# Editing a nanobody against a CENP-V/GFA domain protein

Our target is a CENP-V/GFA domain-containing protein from the fungal order Pleosporales, possibly just one domain of it. The site combines hydrophobic strands with loops and a short helix bearing polar and charged residues. Our binder is a 116-residue nanobody. Every structure and binding effect we discuss is computed, not measured.

Target sequence: MAEGRCNCGGIKVSIPALPEKTMICYCSNCRRAGSTIGSLIYLLDKSEVNIKDPNGNLKSYKDSDTKSGKPITRQFCGNCGCPIATLISDDSPIVVLKSGLFEHIPAPADKSFAEEEPSWIKILEPGEKRM

Starting nanobody: EVQLVESGGGLVQAGGSLRLSCAASGSTIGFYIVGWYRQAPGKQRVVVASIYPNDDIEYSNSVKGRFTISRDNAKNTVYLQMNSLKPEDTAVYYCWLLLTMNRRYWGQGTQVTVSS

Here is the predicted structure of the unmutated complex.
Amino acid sequence: MAEGRCNCGGIKVSIPALPEKTMICYCSNCRRAGSTIGSLIYLLDKSEVNIKDPNGNLKSYKDSDTKSGKPITRQFCGNCGCPIATLISDDSPIVVLKSGLFEHIPAPADKSFAEEEPSWIKILEPGEKRM
Amino acid sequence: EVQLVESGGGLVQAGGSLRLSCAASGSTIGFYIVGWYRQAPGKQRVVVASIYPNDDIEYSNSVKGRFTISRDNAKNTVYLQMNSLKPEDTAVYYCWLLLTMNRRYWGQGTQVTVSS
Repeated sequence: MAEGRCNCGGIKVSIPALPEKTMICYCSNCRRAGSTIGSLIYLLDKSEVNIKDPNGNLKSYKDSDTKSGKPITRQFCGNCGCPIATLISDDSPIVVLKSGLFEHIPAPADKSFAEEEPSWIKILEPGEKRM
Repeated sequence: EVQLVESGGGLVQAGGSLRLSCAASGSTIGFYIVGWYRQAPGKQRVVVASIYPNDDIEYSNSVKGRFTISRDNAKNTVYLQMNSLKPEDTAVYYCWLLLTMNRRYWGQGTQVTVSS
């Protein structure tokens, strides 16, 4: 059981086990939503993700600013603003969980919208030396 | 068990067209991220195109404007229409499907060879 939280602690998230790898999405909406170069995430089955929100802080934003025009749902803490999860489609059993909610963040093995990766970023391969 | 079977590869002259197909079984592709990678001789697999459950589509810059990914959920099949083919498009093309962080599947690949 791995547990994560938003900044204020009002929302807690648990999953059965922390995945060994993340995925990084470089699209502009992930960049804006987290105010960084992209979003490190886990793709998980919704049934595996337990969200505890005793104070009703979890809010949803239906984001229609997509290339297809079909909306995605972005979930965040209404108290502290912390991004929690994204639902790419209401019909999909998958949730996109923000890995930064957890203390340990494994390296990404996959990239979405990789052409939007900043030219000054390098994700090291296993065994590569840090500068 | 999830299986992905590619077809439609072959030899084509530069400027020609090919349509790749990837038939999936054991999973509903419309729920997940699905697409195409390619691997040129001596190089790593790189993404060519992806289609997302909300129908968002991503292309690598090298194929944008020439290749079109599409999905037929009723047939559980993803397609790659490749137009204006160039010799640098020569590669083995792999269908791939990403269910969760721990559940990813690849097809066996189909060879595309573009002659000058």

Numbering runs sequentially along each chain, not by an antibody scheme. Initially, the binder's CDR1 loop lies against target Pro93, CDR2 spans target Lys67 to Lys70 and Phe113, and CDR3 meets target Met23 and Leu43. Each round edits the parent sequence, the best binder so far.

## Round 1: Glu58Pro

Glu58Pro appears, in the prediction, to impair binding. In CDR2, the glutamate rests against target Phe113 and hydrogen bonds to the backbone of Phe113 and Ala114. Proline keeps the packing but has no polar side chain, and the lost bonds probably explain the cost. We keep the parent sequence.

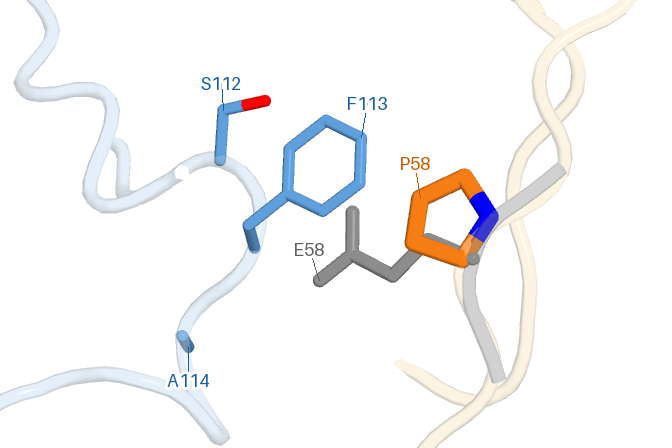
Glu58Pro beside target Ser112, Phe113 and Ala114, with the old side chain gray, the new one orange and target residues blue. Only one of the repeated predictions is pictured each time, with dashes for its possible hydrogen bonds; the discussion ignores those that don't recur across predictions.

## Round 2: Phe31Asp and Pro53Phe

Set Phe31Asp with Pro53Phe against the parent sequence, and the predicted advantage goes to the parent. Phe31, in CDR1, covers target Asp91, Ser92 and Pro93, whereas aspartate only grazes Pro93. In CDR2, the new phenylalanine extends position 53's reach from target Ile88 to Leu43 and Val96, but its neighbors Tyr52 and Asn54 each lose a hydrogen bond. Either edit could be responsible, and neither is kept.

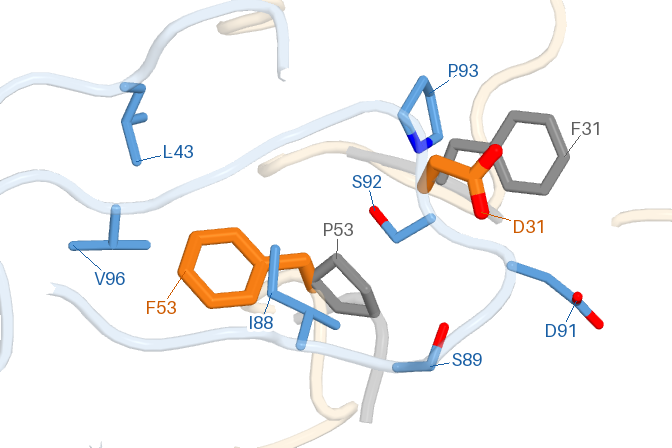
Phe31Asp and Pro53Phe with target Leu43, Ile88, Asp91, Ser92, Pro93 and Val96.

## Round 3: Tyr59Arg and Met101Leu

With Tyr59Arg and Met101Leu, modelled engagement with the target likely fades. Position 59, in CDR2, gives up only a glancing contact with target Glu115. Met101, in CDR3, nestles among target Pro19, Thr22, Met23, Tyr42 and Leu43, while leucine retains just the backbone bond to Leu43. A branched chain may fit where flexible methionine does less easily, though the pairing leaves that unproven. Both edits are dropped.

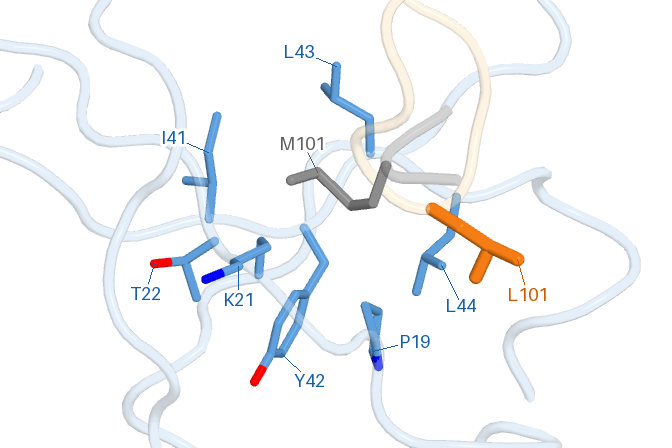
Met101Leu with target Pro19, Thr22, Tyr42 and Leu43.

## Round 4: Asp56Asn and Arg104His

Once Asp56Asn and Arg104His are introduced, the nanobody becomes a weaker predicted binder. In CDR2, asparagine preserves Asp56's hydrogen bonds to target Lys67 and Ser68, although binder Asn54 loses its bond to the target's Lys70 backbone. In CDR3, histidine gives up Arg104's salt bridge with target Asp110. Each edit removes a charge, and we cannot separate their effects. The parent sequence stands.

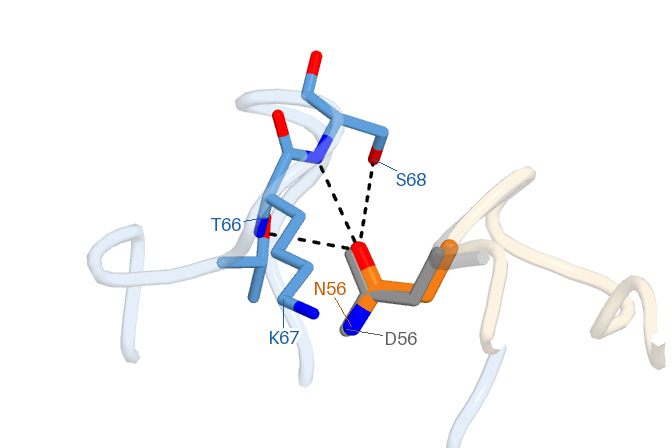
Asp56Asn with target Thr66, Lys67 and Ser68.

## Round 5: Tyr52Ser and Leu98Ile

For Tyr52Ser with Leu98Ile, the computed call on binding is unfavorable. Tyr52, in CDR2, hydrogen bonds to target Ser112 and leans on Phe113, and little serine does neither. Leu98, in CDR3, packs against target Met23 and Leu43, but isoleucine, branching nearer the backbone, merely brushes Leu43. Thinner packing in both places is a plausible cause, and we keep neither edit.

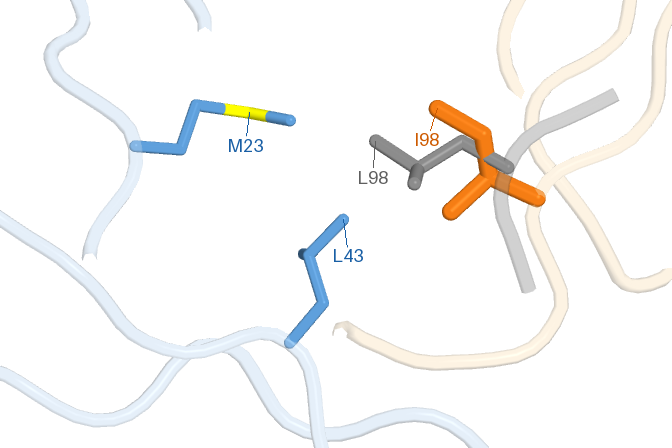
Leu98Ile with target Met23 and Leu43.

## Round 6: Asp56Tyr

Asp56Tyr appears to weaken modelled binding. The ring packs against target Lys67 and Phe113, but aspartate's hydrogen bonds to Lys67 and Ser68 disappear. Binder Tyr52 also loses its packing on Phe113, and Asn54 its bond to target Lys70. This loop seems to suit a small polar partner better than a bulky ring. We keep aspartate.

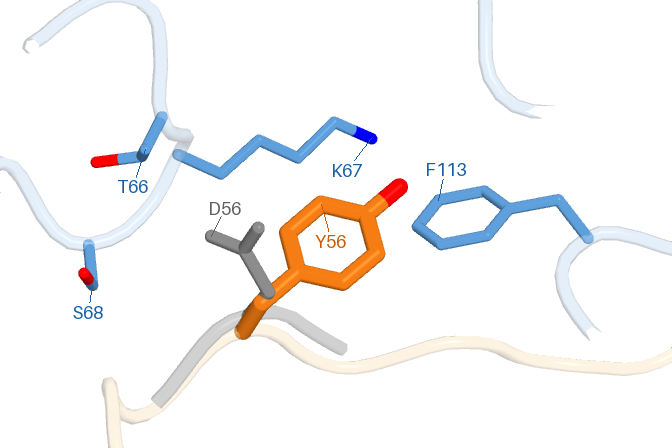
Asp56Tyr with target Lys67, Ser68 and Phe113.

## Round 7: Tyr52Leu

Tyr52Leu against the parent sequence is roughly a tie in predicted binding. Leucine gives up target Ser112 and Phe113 and settles against Ile88, while binder Pro53 gains contact with target Ser92. New hydrophobic packing may offset the losses, so tyrosine's hydrogen bond looks dispensable. With no clear gain, tyrosine stays.

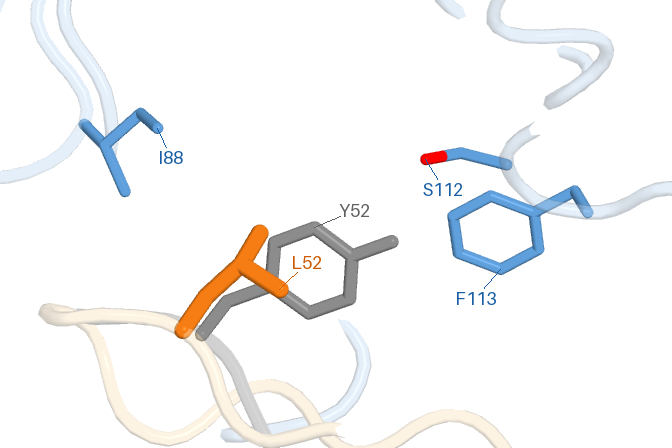
Tyr52Leu with target Ile88, Ser112 and Phe113.

## Round 8: Tyr59Lys

The Tyr59Lys variant's computed engagement likely remains steady. Tyrosine only skims target Glu115, and lysine makes no lasting contact, although binder Ser60 gains a hydrogen bond to that glutamate. Position 59 seems peripheral, which points suspicion toward Met101Leu in round 3. The parent sequence is unchanged.

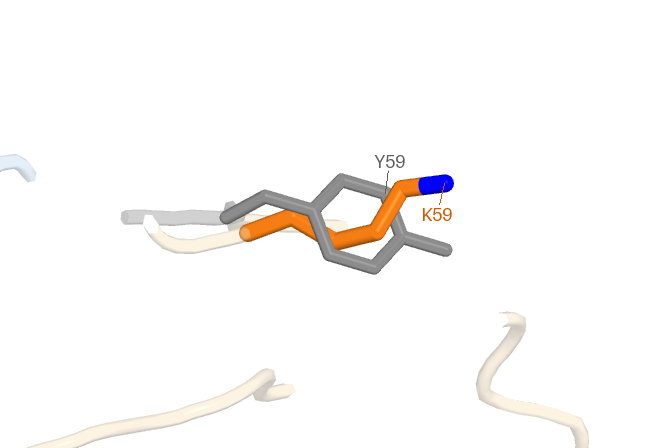
Tyr59Lys, with no target residue close enough to be drawn.

## Round 9: Phe31Gln and Asp56Val

Once Phe31Gln and Asp56Val are in place, we expect a weaker binder. Glutamine keeps phenylalanine's packing on target Pro93 and its backbone bond to Ser92, and adds a bond to Asp91's backbone. Valine cannot reproduce aspartate's hydrogen bonds to target Lys67 and Ser68. That echoes round 6 and makes position 56 the likelier cause. Both edits are discarded.

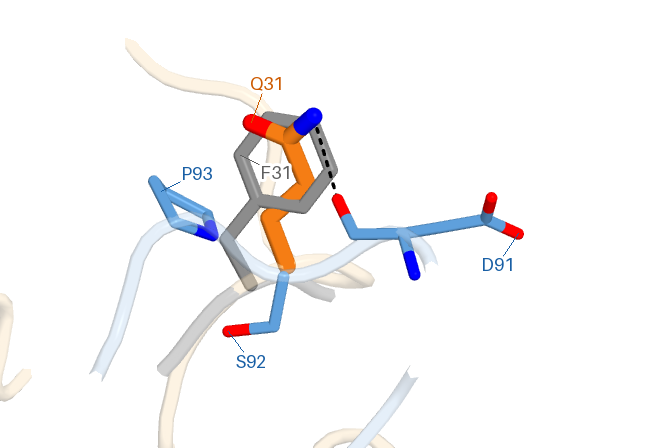
Phe31Gln with target Asp91, Ser92 and Pro93.

## Round 10: Tyr52Pro

The predicted verdict on Tyr52Pro is strongly unfavorable. Proline loses target Ser112 and Phe113 and, unlike leucine, finds no replacement. Binder Asn54 and Asp56 also lose hydrogen bonds to target Lys70 and Ser68, respectively. Proline's constrained backbone may distort CDR2, spreading the damage along the loop. Tyrosine remains.

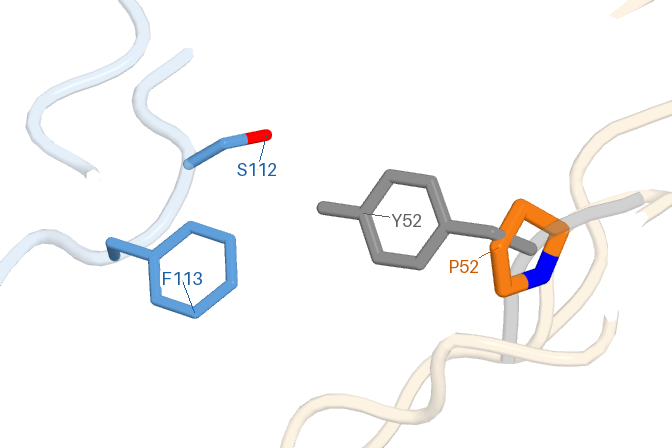
Tyr52Pro with target Ser112 and Phe113.

## Round 11: Tyr32Gly and Arg104Ser

Tyr32Gly with Arg104Ser appears to improve predicted binding. Locally, we see losses: glycine in CDR1 abandons tyrosine's packing on target Pro93 and Ile94, and serine gives up the salt bridge to target Asp110. Elsewhere, binder Ile33 gains packing on target Leu43, Tyr52 packs on target Ser112, and Ser60 bonds to target Glu115. Removing two large side chains may let the binder seat differently, but the contacts don't clearly explain the gain or assign it to either edit. This variant becomes the parent sequence.

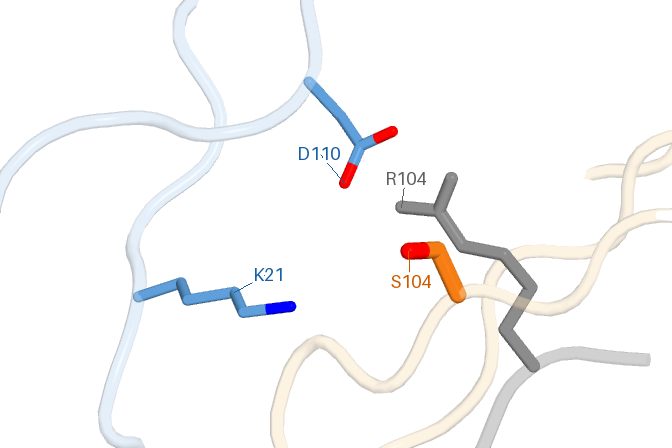
Arg104Ser with target Lys21 and Asp110.

## Round 12: Ile33Leu and Thr100Leu

Ile33Leu with Thr100Leu comes out about level with the new parent sequence in modelled binding. In CDR1, leucine touches target Met23 and Leu43 just as isoleucine does. In CDR3, Leu100 adds target Asp45 to threonine's contacts with Leu43 and Leu44. Other contacts come and go, perhaps cancelling out. Neither edit is adopted.

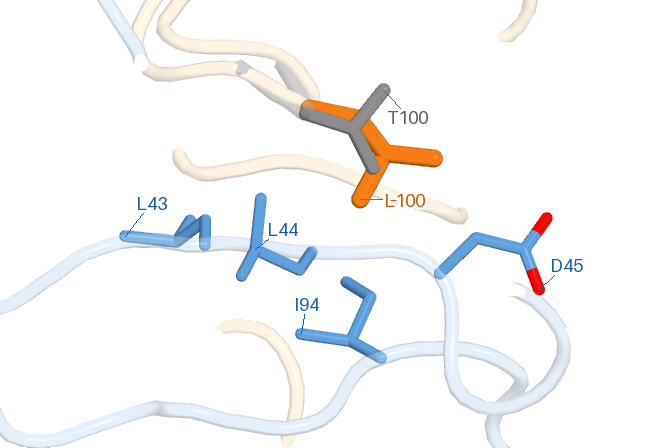
Thr100Leu with target Leu43, Leu44, Asp45 and Ile94.

## Round 13: Tyr52His and Asn102Leu

With Tyr52His and Asn102Leu, predicted engagement likely weakens. The shorter histidine only just reaches target Ser112 and Phe113. In the parent sequence, CDR3's Asn102 hydrogen bonds to the backbone of target Lys21, Ile41 and Leu43, while leucine makes no stable contact. An amide can both donate and accept hydrogen bonds, so its loss is a plausible cost, though histidine may contribute. We keep neither.

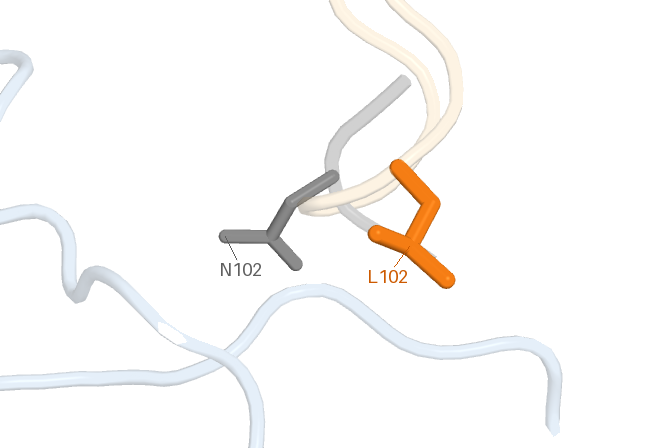
Asn102Leu, with the old binder laid onto the new pose and no target residue close enough to be drawn.

## Round 14: Asn54Gly

Once Asn54Gly is introduced, the nanobody becomes a much weaker binder in the model. Glycine keeps the backbone bond to target Ser68 but loses asparagine's packing on Ile88. The pose shifts, and although new contacts form, binder Tyr52 and Asp56 lose hydrogen bonds to target Ser112 and Ser68, respectively. Flexible glycine may loosen a turn that positions the rest of CDR2. Asparagine stays.

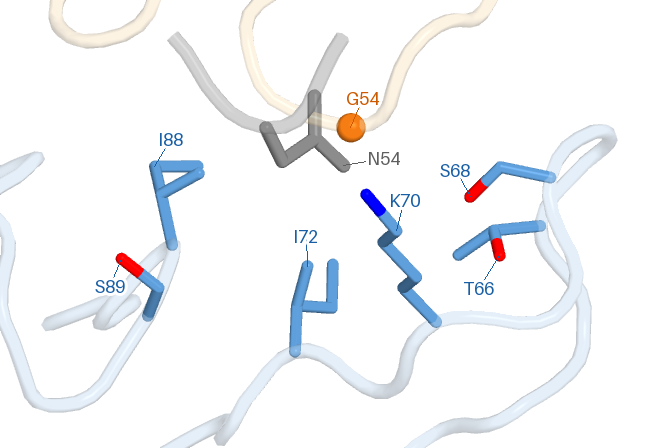
Asn54Gly with target Ser68, Lys70, Ile72 and Ile88.

## Round 15: Leu98Phe

For Leu98Phe, the computed call on binding is favorable. Phenylalanine meets the same target residues as leucine: Met23, Leu43 and Asp110. New partners therefore don't explain the gain, but a broad ring may fill this largely hydrophobic patch more completely. That would also fit isoleucine's poor reach in round 5. The edit joins the parent sequence.

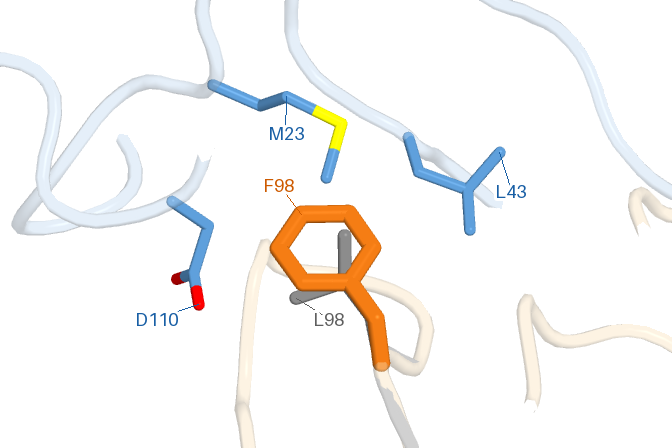
Leu98Phe with target Met23, Leu43 and Asp110.

## Round 16: Tyr52Ser and Asn102Ile

Tyr52Ser with Asn102Ile appears to impair predicted binding severely. The variant has no reliably modelled placement, so we cannot describe its contacts. It removes both the ring that meets target Ser112 and Phe113 and the amide that bonds to the backbone of target Lys21, Ile41 and Leu43. Losing both anchors may be too much, and the parent sequence stands.

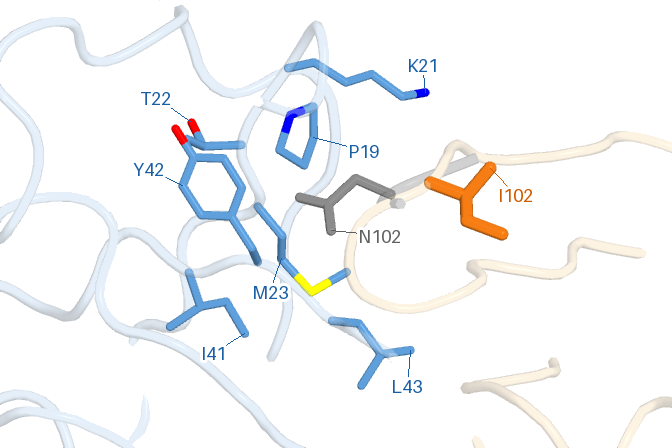
Asn102Ile, with the variant laid onto the earlier design's pose, beside target Lys21, Ile41, Tyr42 and Leu43.

## The resulting design

The best design overall comes from round 15 and carries Tyr32Gly, Leu98Phe and Arg104Ser. It is predicted to bind far better than the starting nanobody, with a confidently modelled interface.

Final nanobody: EVQLVESGGGLVQAGGSLRLSCAASGSTIGFGIVGWYRQAPGKQRVVVASIYPNDDIEYSNSVKGRFTISRDNAKNTVYLQMNSLKPEDTAVYYCWLFLTMNRSYWGQGTQVTVSS

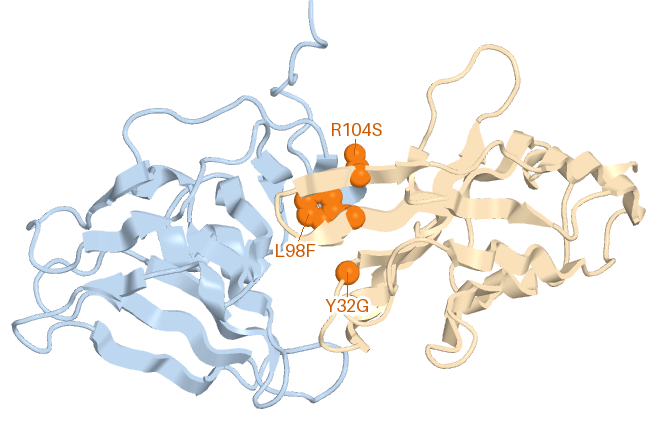
The whole final complex, with the target pale blue, the binder pale orange and side chains that differ from the start as orange spheres.

## What this target wants

In CDR3, the predictions favor phenylalanine at 98 against target Met23 and Leu43. They also lean toward flexible methionine at 101 and a hydrogen-bonding asparagine at 102, though both were changed only alongside other edits.

In CDR2, they favor a substantial side chain at 52, tyrosine or leucine, and asparagine at 54. Acidic residues seem well suited to 56 and 58, where they bond to the target's backbone around Ser68 and Phe113.

In CDR1, Phe31 covers target Pro93, and the predictions favor glycine at 32 when paired with serine at 104. Positions 33, 59 and 100 appear more forgiving.

The modelled results argue against proline at 52 or 58, glycine at 54, and swapping the polar side chains at 56 or 102 for hydrophobic ones.